# Mutating a minibinder against a bacterial STAS domain

The target was a bacterial STAS domain-containing protein.

Target sequence: MSQFKFMSYERQGDGLCLRFKNLRPSELEIQDSFQEIKKIIADEKANKVALSLGPNMECMYSVFLGKIISLQRQLNDLGGKLAVCHVSPQVKSIFAACKLDDRFCFTEDFPSALLALNK

Its binding site combined a largely nonpolar surface (L65, I69, I94, A97, C98 and L100) with an exposed stretch of backbone around M60 and S62. Charged target residues, including E27, K67, K99 and R103, bordered the site.

The starting design was a 64-residue minibinder.

Starting sequence: MSLFEKLLQKISELEDREASEKEMDEVEKKFKEAFKNYAGTSSEKVKNKRGYEILRIKIEVEDQ

A model of the two together, with the target as the first chain:
Amino acid sequence: MSQFKFMSYERQGDGLCLRFKNLRPSELEIQDSFQEIKKIIADEKANKVALSLGPNMECMYSVFLGKIISLQRQLNDLGGKLAVCHVSPQVKSIFAACKLDDRFCFTEDFPSALLALNK
Amino acid sequence: MSLFEKLLQKISELEDREASEKEMDEVEKKFKEAFKNYAGTSSEKVKNKRGYEILRIKIEVEDQ
Repeated sequence: MSQFKFMSYERQGDGLCLRFKNLRPSELEIQDSFQEIKKIIADEKANKVALSLGPNMECMYSVFLGKIISLQRQLNDLGGKLAVCHVSPQVKSIFAACKLDDRFCFTEDFPSALLALNK
Repeated sequence: MSLFEKLLQKISELEDREASEKEMDEVEKKFKEAFKNYAGTSSEKVKNKRGYEILRIKIEVEDQ
């Protein structure tokens, strides 16, 4: 029985690793994906989250960036932290164009993200 | 909070409710001005799954 349509996740110690099942989600799938993220966080009682954007994200909707900002604020309010991983140089340039390159904890992969989340 | 962060949060907020045409036009104008030198953006108004119009702004990864 499938629990979630858009997100897959794995609990690793204190951390919650999240990735998108669809590598090219539509804007509507992005909204639904973040609804799933919210539920997964609640179900797992997690406040340390590693979110993978990889590997082949070809575009970034402004709503997606806004949802990531909101997710980070939510986790910080819970005393936790967000790490973002699998961010290609091209996607990183989108964050820089939005003046967000210093806002997020970017790591190469999930192991690095889990280390950063436990600092 | 930076201008870009405020704009991005406002766009996300507008998707969560039925925004007026005036609100969407104001945000679209501000976004286009902020990104005028970045060729990989486009904007349009689309109907969401709830049946009302939202402002969609797409920021594309630049070509190789």

The binder laid its first helix across target S62 to I69 and paired its second strand with the exposed backbone. Each trial mutated the best design so far, called the reference, and was compared with it. All structures and effects on binding were computed, and none was tested by experiment.

## Trial 1: E5->D/E60->K

Binder E5, in the first helix, packed against target I69, L100 and R103 and formed a salt bridge with R103. Binder E60, in the second strand, lay against target C59. Carrying E5->D/E60->K, the binder was predicted to interact with the target about as strongly as the reference, which stayed in place.

The variant could not be positioned reliably, so the effects of the shorter acid and the reversed charge on individual contacts were unknown.

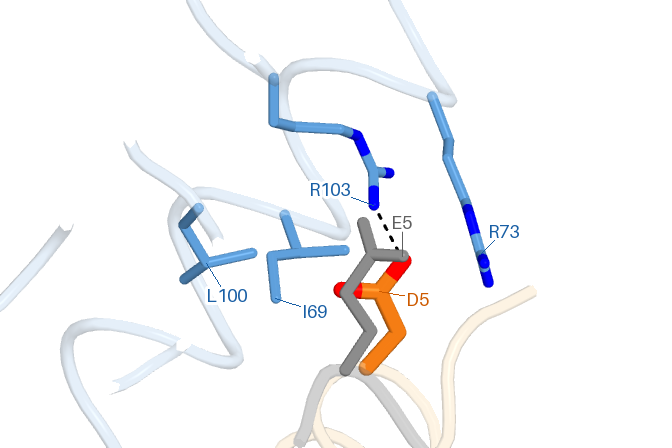
E5->D near target I69, R73, L100 and R103, with the old side chain gray, the new one orange and target residues blue. Only one of the repeated predictions is pictured each time, with dashes for its possible hydrogen bonds; the discussion ignores those that don't recur across predictions.

## Trial 2: E5->M/Q9->N

This pair replaced the acid that bridged to target R103 and shortened binder Q9, which rested on target I69 one helical turn along. Predicted target engagement was comparable to that of the reference, and neither mutation was kept.

M5 still packed against target I69, L100 and R103, without the salt bridge, while N9 only grazed target G66, I69, S70 and R73. Binder K49 also reached target L28. Nonpolar packing may have substituted for the charge pair, although opposing effects of the two mutations could also have cancelled.

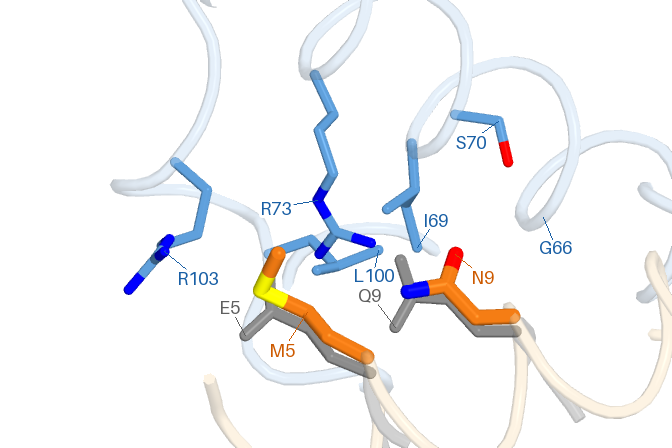
E5->M/Q9->N beside target G66, I69, S70, R73, L100 and R103.

## Trial 3: I57->A/V61->A

Binder I57, in the second strand, hydrogen-bonded to target S62 through its backbone. Binder V61, just past the strand, made a backbone hydrogen bond with target E58 and packed against E58 and Q90. Relative to the reference, I57->A/V61->A made the predicted interaction weaker, and the pair was dropped.

No dependable pose emerged. Alanine can make the same backbone bonds, but isoleucine and valine favor an extended chain and bury more surface. Losing both plausibly loosened the strand pairing.

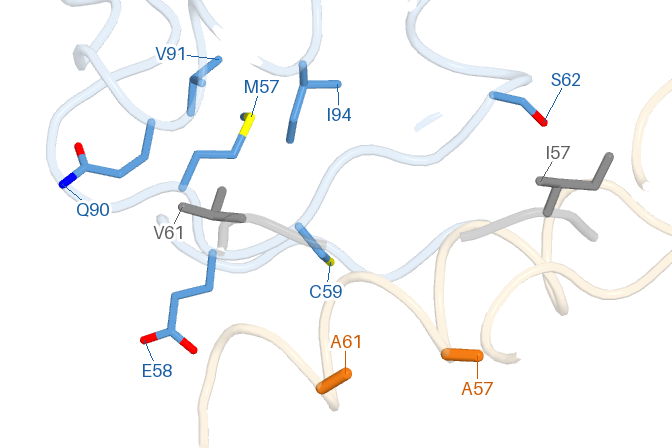
I57->A/V61->A, laid onto the earlier design's pose, with target E58, C59, S62, Q90 and I94 among the residues drawn.

## Trial 4: F31->L/E60->G

Binder F31, in the second helix, made only glancing contact with target S62, and binder E60 lay against target C59. F31->L/E60->G seemed to diminish predicted affinity, so the reference stood.

The binding geometry was uncertain. Glycine could have made the pairing strand too flexible, or the smaller leucine could have disturbed the binder's own packing. The trial did not separate these possibilities.

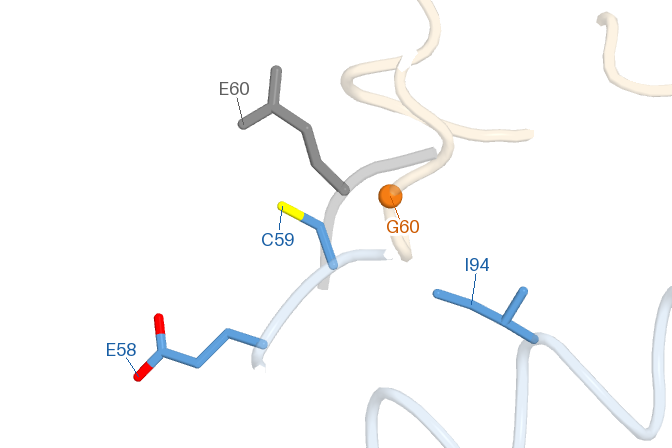
E60->G near target E58, C59 and I94.

## Trial 5: E15->M/N48->L

Binder E15, in the first helix, hydrogen-bonded to target Q31 and packed against V63, but also sat near the like charge of target E27. Binder N48, in the first strand, had no persistent target contact. Against the reference, the E15->M/N48->L variant lost on predicted affinity and was discarded.

The model did not settle on a trustworthy pose. Methionine would have removed the repulsion together with the hydrogen bond, perhaps a poor trade at this polar edge, though L48 could equally have been responsible.

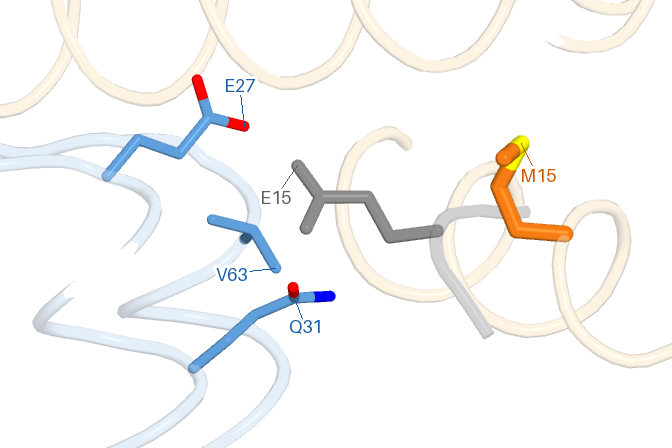
E15->M, laid onto the earlier design's pose, near target E27, Q31 and V63.

## Trial 6: I54->V

Binder I54 sat in the second strand without a steady target contact. I54->V, when placed in the reference, left predicted binding about where it was and was not adopted.

V54 made no lasting contact either. Valine is one carbon smaller and similarly suited to a strand, which probably explained the tolerance.

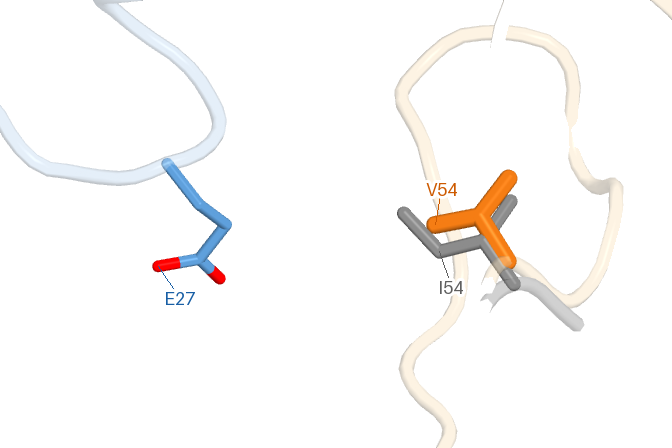
I54->V near target E27.

## Trial 7: F4->E/Y38->S

Binder F4, early in the first helix, packed against target C98 and K99. Binder Y38, in the loop after the second helix, rested on target A97. With F4->E/Y38->S, the binder formed a stronger predicted interaction than the reference, and this variant became the new reference.

E4 retained both packing contacts and added a salt bridge to target K99, while the much smaller S38 still touched A97. An acid can lie along a lysine and pair with its charged tip, which made E4 an attractive explanation. This trial alone, however, could not divide the credit.

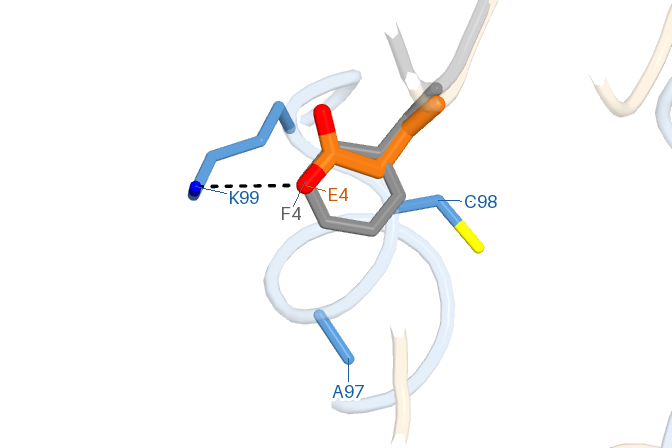
F4->E beside target A97, C98 and K99.

## Trial 8: T41->S

Binder T41, in the first strand, had no regular contact with the target. The modelled effect of T41->S on target engagement was a large improvement, and the mutation was carried forward into the reference.

S41 also stayed clear of the target, but the first helix's contacts changed. Binder Q9 gained a hydrogen bond to target S70, binder S12 reached target V63, and binder L8 exchanged target L65 for L100. Binder E4 and E5 lost their packing on target C98 and L100, respectively. Removing a methyl group may have let the binder seat differently, but the contacts did not explain so large a gain.

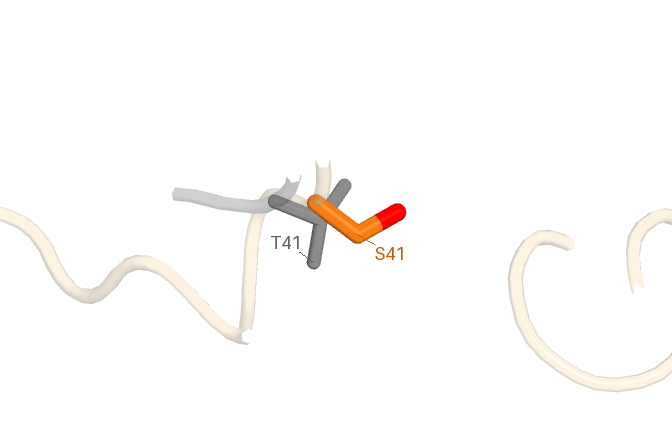
T41->S, with no target residue close enough to be drawn.

## Trial 9: Q9->A

Binder Q9 now hydrogen-bonded to target S70. Compared with the reference, Q9->A weakened the computed interaction and was set aside.

A9 merely brushed target G66 and S70. Binder S12 also lost a backbone hydrogen bond with target K67, and binder F31 left target S62, although binder R56 gained a salt bridge to target E27. The glutamine's hydrogen bond had probably helped to seat the helix. Shortening Q9 had been tolerated in trial 2, but that reference lacked this bond.

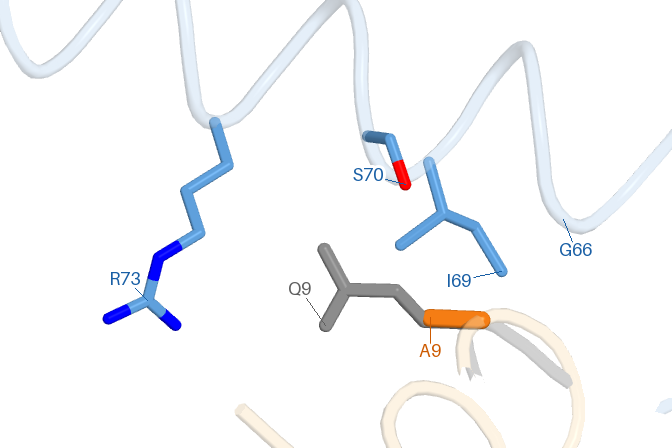
Q9->A facing target G66, I69, S70 and R73.

## Trial 10: Q9->L

Here the glutamine bonded to target S70 gave way to a nonpolar side chain of similar bulk. Q9->L appeared to lower predicted affinity, and the reference kept its glutamine.

L9 packed against target I69 and S70, and further packing appeared elsewhere, including binder L8 on target L65. Yet the S70 hydrogen bond was gone, as were the same S12 and F31 contacts lost with alanine. Filling the space apparently could not replace the polar amide.

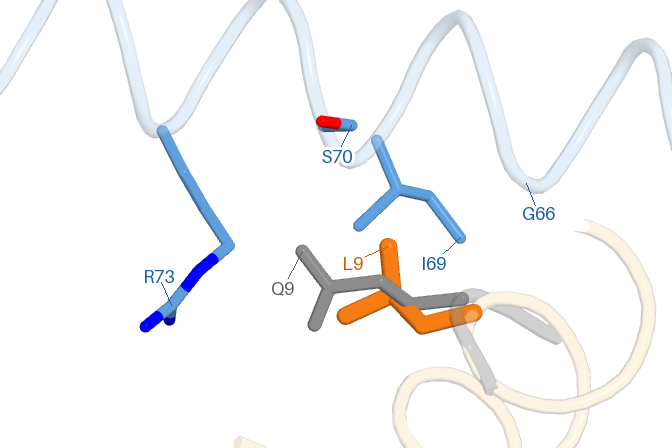
Q9->L facing target G66, I69, S70 and R73.

## Trial 11: Q9->L/S12->A

This trial combined the replacement of Q9, the partner of target S70, with a mutation one turn along. There, binder S12 packed against target V63, G66 and K67 and made a backbone hydrogen bond with K67. The Q9->L/S12->A variant fell behind the reference on predicted affinity and was not kept.

L9 lay against target I69, S70 and R73. A12 retained target G66 and K67 but lost V63 and the hydrogen bond. Since Q9->L had been unfavorable alone, the result said little about alanine.

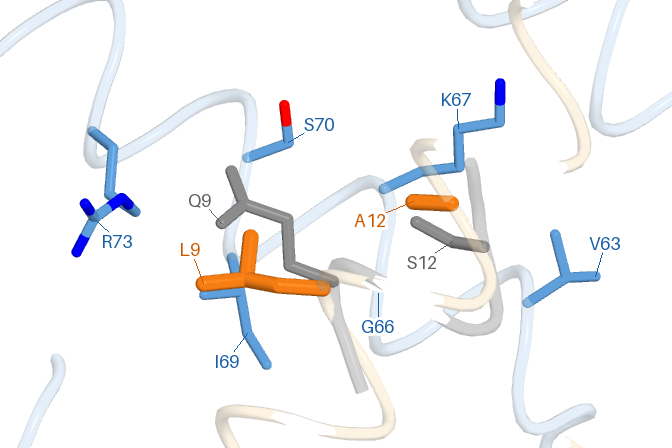
Q9->L/S12->A along target V63, G66, K67, I69, S70 and R73.

## Trial 12: S12->A

The serine lying over target V63, G66 and K67 was now mutated by itself. Placed in the reference, S12->A left computed binding essentially unchanged, so serine stayed.

A12 kept all three packing contacts without the hydrogen bond to K67, and binder E5 regained target L100. In this background, a small side chain seemed sufficient for the close approach to target G66.

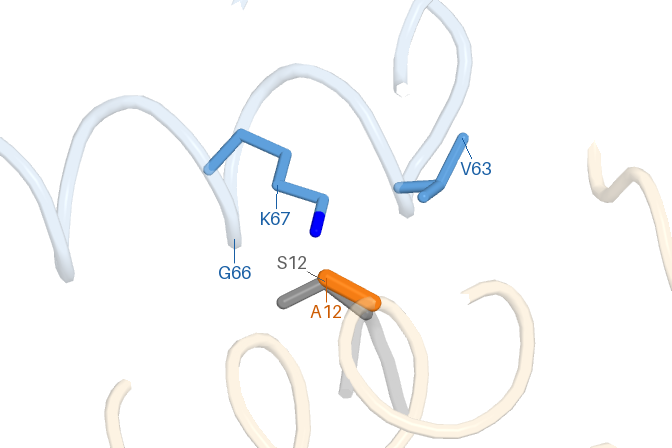
S12->A over target V63, G66 and K67.

## Trial 13: E5->M/E60->F

In the reference, binder E5 packed against target I69 and R103 and kept its salt bridge to R103, while binder E60 no longer touched the target consistently. Bearing E5->M/E60->F, the binder was predicted to interact more strongly than the reference and replaced it.

M5 gave up the salt bridge but covered target L100 as well as I69 and R103. F60 had no steady target contact. Binder S12 lost its hydrogen bond with target K67, and binder I59 and V61 lost target L65 and S93, respectively.

Methionine plausibly suited the nonpolar patch, while phenylalanine might have stabilized the strand. Neither was tested alone, and E5->M had only tied alongside Q9->N in trial 2, so the gain belonged to the pair.

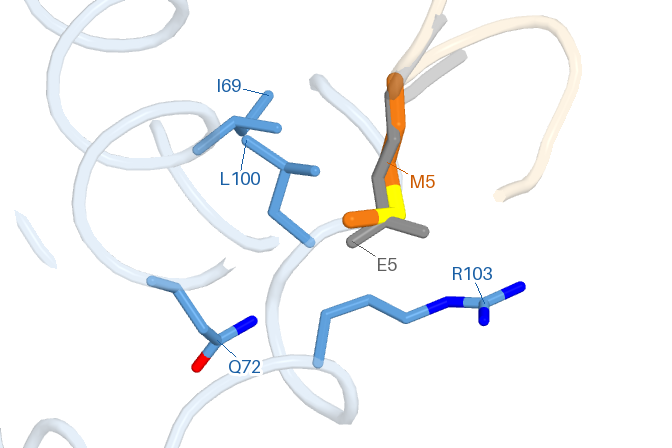
E5->M near target I69, Q72, L100 and R103.

## Trial 14: K47->W/V61->Y

Binder K47, in the first strand, only skimmed target L28, and binder V61 packed against target I94. With K47->W/V61->Y, predicted target engagement was greatly reduced, and both mutations were discarded.

W47 found no stable contact, whereas Y61 touched target Q90 as well as I94. Binder I57 gained packing on target S62 and binder F31 lost it. These changes did not account for the size of the drop, though either bulky ring might have strained the binder's fold or fit.

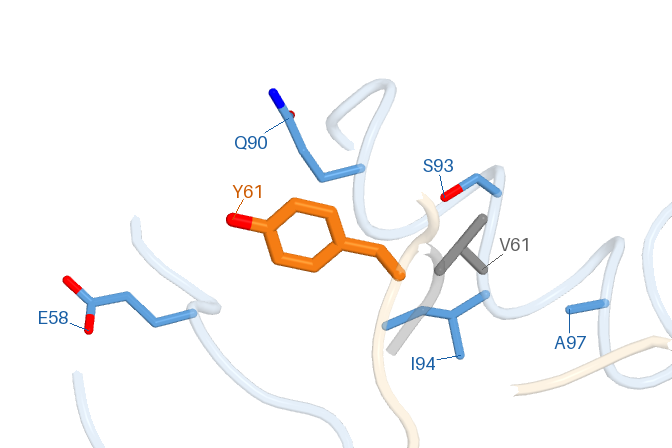
V61->Y near target E58, Q90, S93, I94 and A97.

## Trial 15: F35->I

Binder F35, in the second helix, packed against target C98. Relative to the reference, F35->I made the modelled interaction weaker, and phenylalanine was retained.

I35 scarcely reached target A97 and C98. The first helix picked up some packing but lost the contact of L8 with target L100, that of S12 with target V63, and the bond from Q9 to target S70. The ring probably provided reach that isoleucine lacked and helped position the neighboring helix.

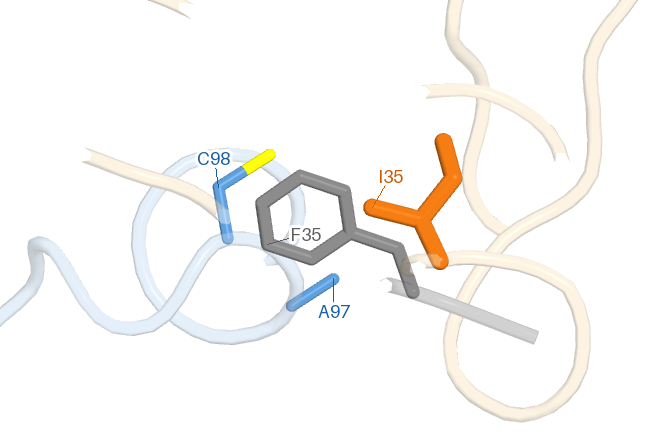
F35->I beside target A97 and C98.

## Trial 16: E4->F

Binder E4 packed against target K99 and formed a salt bridge with it, and this mutation restored the starting residue. E4->F seemed to diminish predicted affinity sharply, leaving the reference unchanged.

F4 touched target C98 but no longer engaged K99. Binder F35 moved from target C98 to A97, and binder L8 and F31 lost target L100 and S62, respectively. This single mutation supported the idea from trial 7 that the acid mattered, probably through its pairing with the lysine, without settling whether S38 also helped.

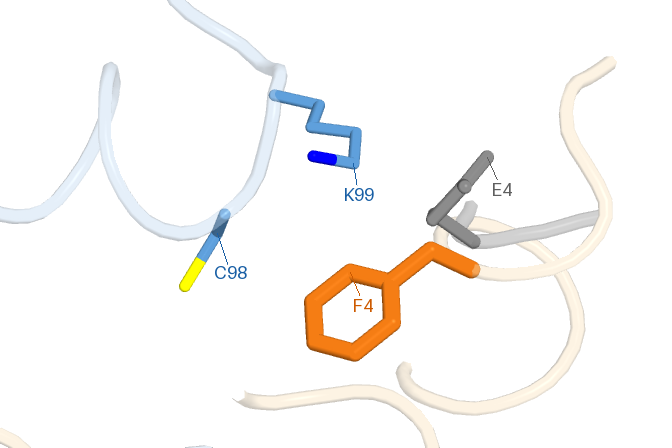
E4->F beside target C98 and K99.

## Trial 17: S12->A

This mutation was tried again, now in the reference containing M5 and F60, where binder S12 packed against target V63, G66 and K67. The S12->A variant lost heavily on predicted affinity and was dropped.

Unlike in trial 12, A12 lost target V63. The hydrogen bonds from binder Q9 to target S70 and from binder D16 to target Q31 also disappeared, and binder L8 shifted from target L100 to C98. Alanine thus seemed tolerable only while the surrounding contacts held. Why they gave way in this background was unclear.

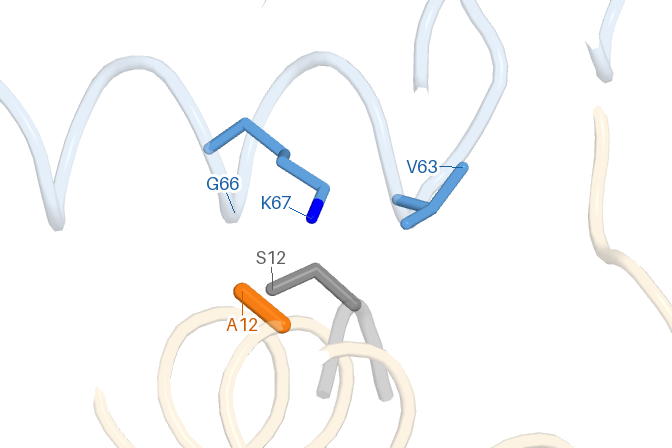
S12->A over target V63, G66 and K67.

## Trial 18: G40->K

Binder G40, in the first strand, made no sustained target contact. G40->K, introduced into the reference, shifted predicted binding unfavorably and was not adopted.

K40 did not engage the target either, and binder R50 lost a hydrogen bond to target Q31. Glycine may have allowed a backbone shape that lysine disfavored, but the contacts offered no direct explanation.

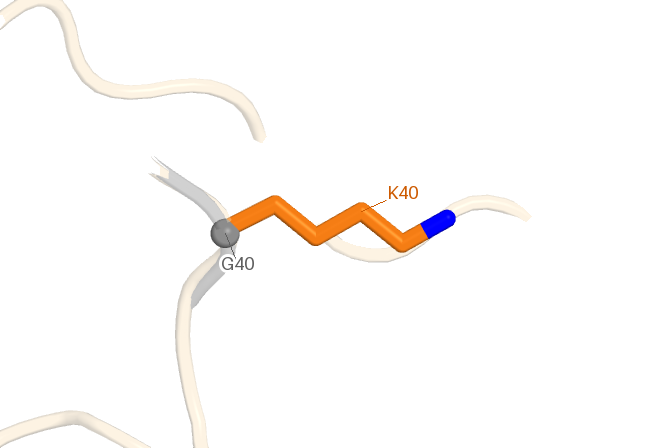
G40->K, with no target residue near enough to be drawn.

## The best design

The best design came from trial 13 and carried F4->E/E5->M/Y38->S/T41->S/E60->F. It was predicted to bind far better than the start, with a confidently modelled interface.

Final sequence: MSLEMKLLQKISELEDREASEKEMDEVEKKFKEAFKNSAGSSSEKVKNKRGYEILRIKIFVEDQ

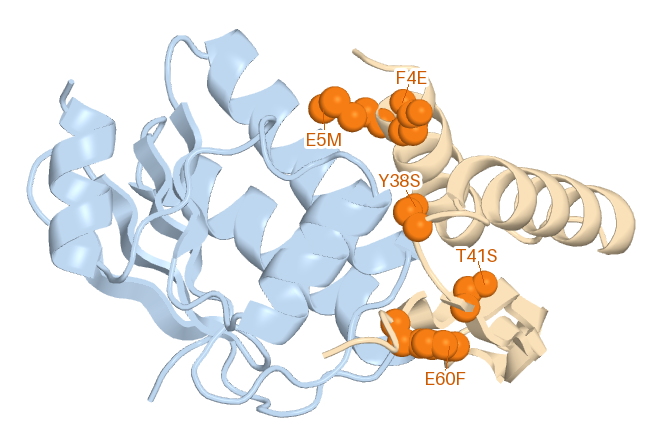
The whole final complex, with the target pale blue, the binder pale orange and side chains that differ from the start as orange spheres.

## What this target wants from a binder

Along the binder's first helix, the predictions favored an acid at position 4 to pair with target K99 and a glutamine at 9 to hydrogen-bond with target S70. Serine was the safer small residue at 12, over target V63, G66 and K67. In the best model, nonpolar M5 and L8 covered target I69 and L100, and binder D16 paired with target K67 and Q31, though their individual contributions were not isolated.

The predictions also favored an aromatic ring at binder position 35 against target C98, and an intact second strand, with binder I57 and I59 bonded to the backbone of target S62 and M60 and binder V61 resting on target I94. Away from the interface, they preferred serine at binder position 41 and glycine at 40.

The models argued against phenylalanine at binder position 4, alanine or leucine at 9, and isoleucine at 35. Paired mutations suggested caution, less conclusively, about alanine or glycine in the pairing strand, tyrosine at 61 and methionine at 15. Even a substitution predicted to be harmless in one background needed checking again in the next.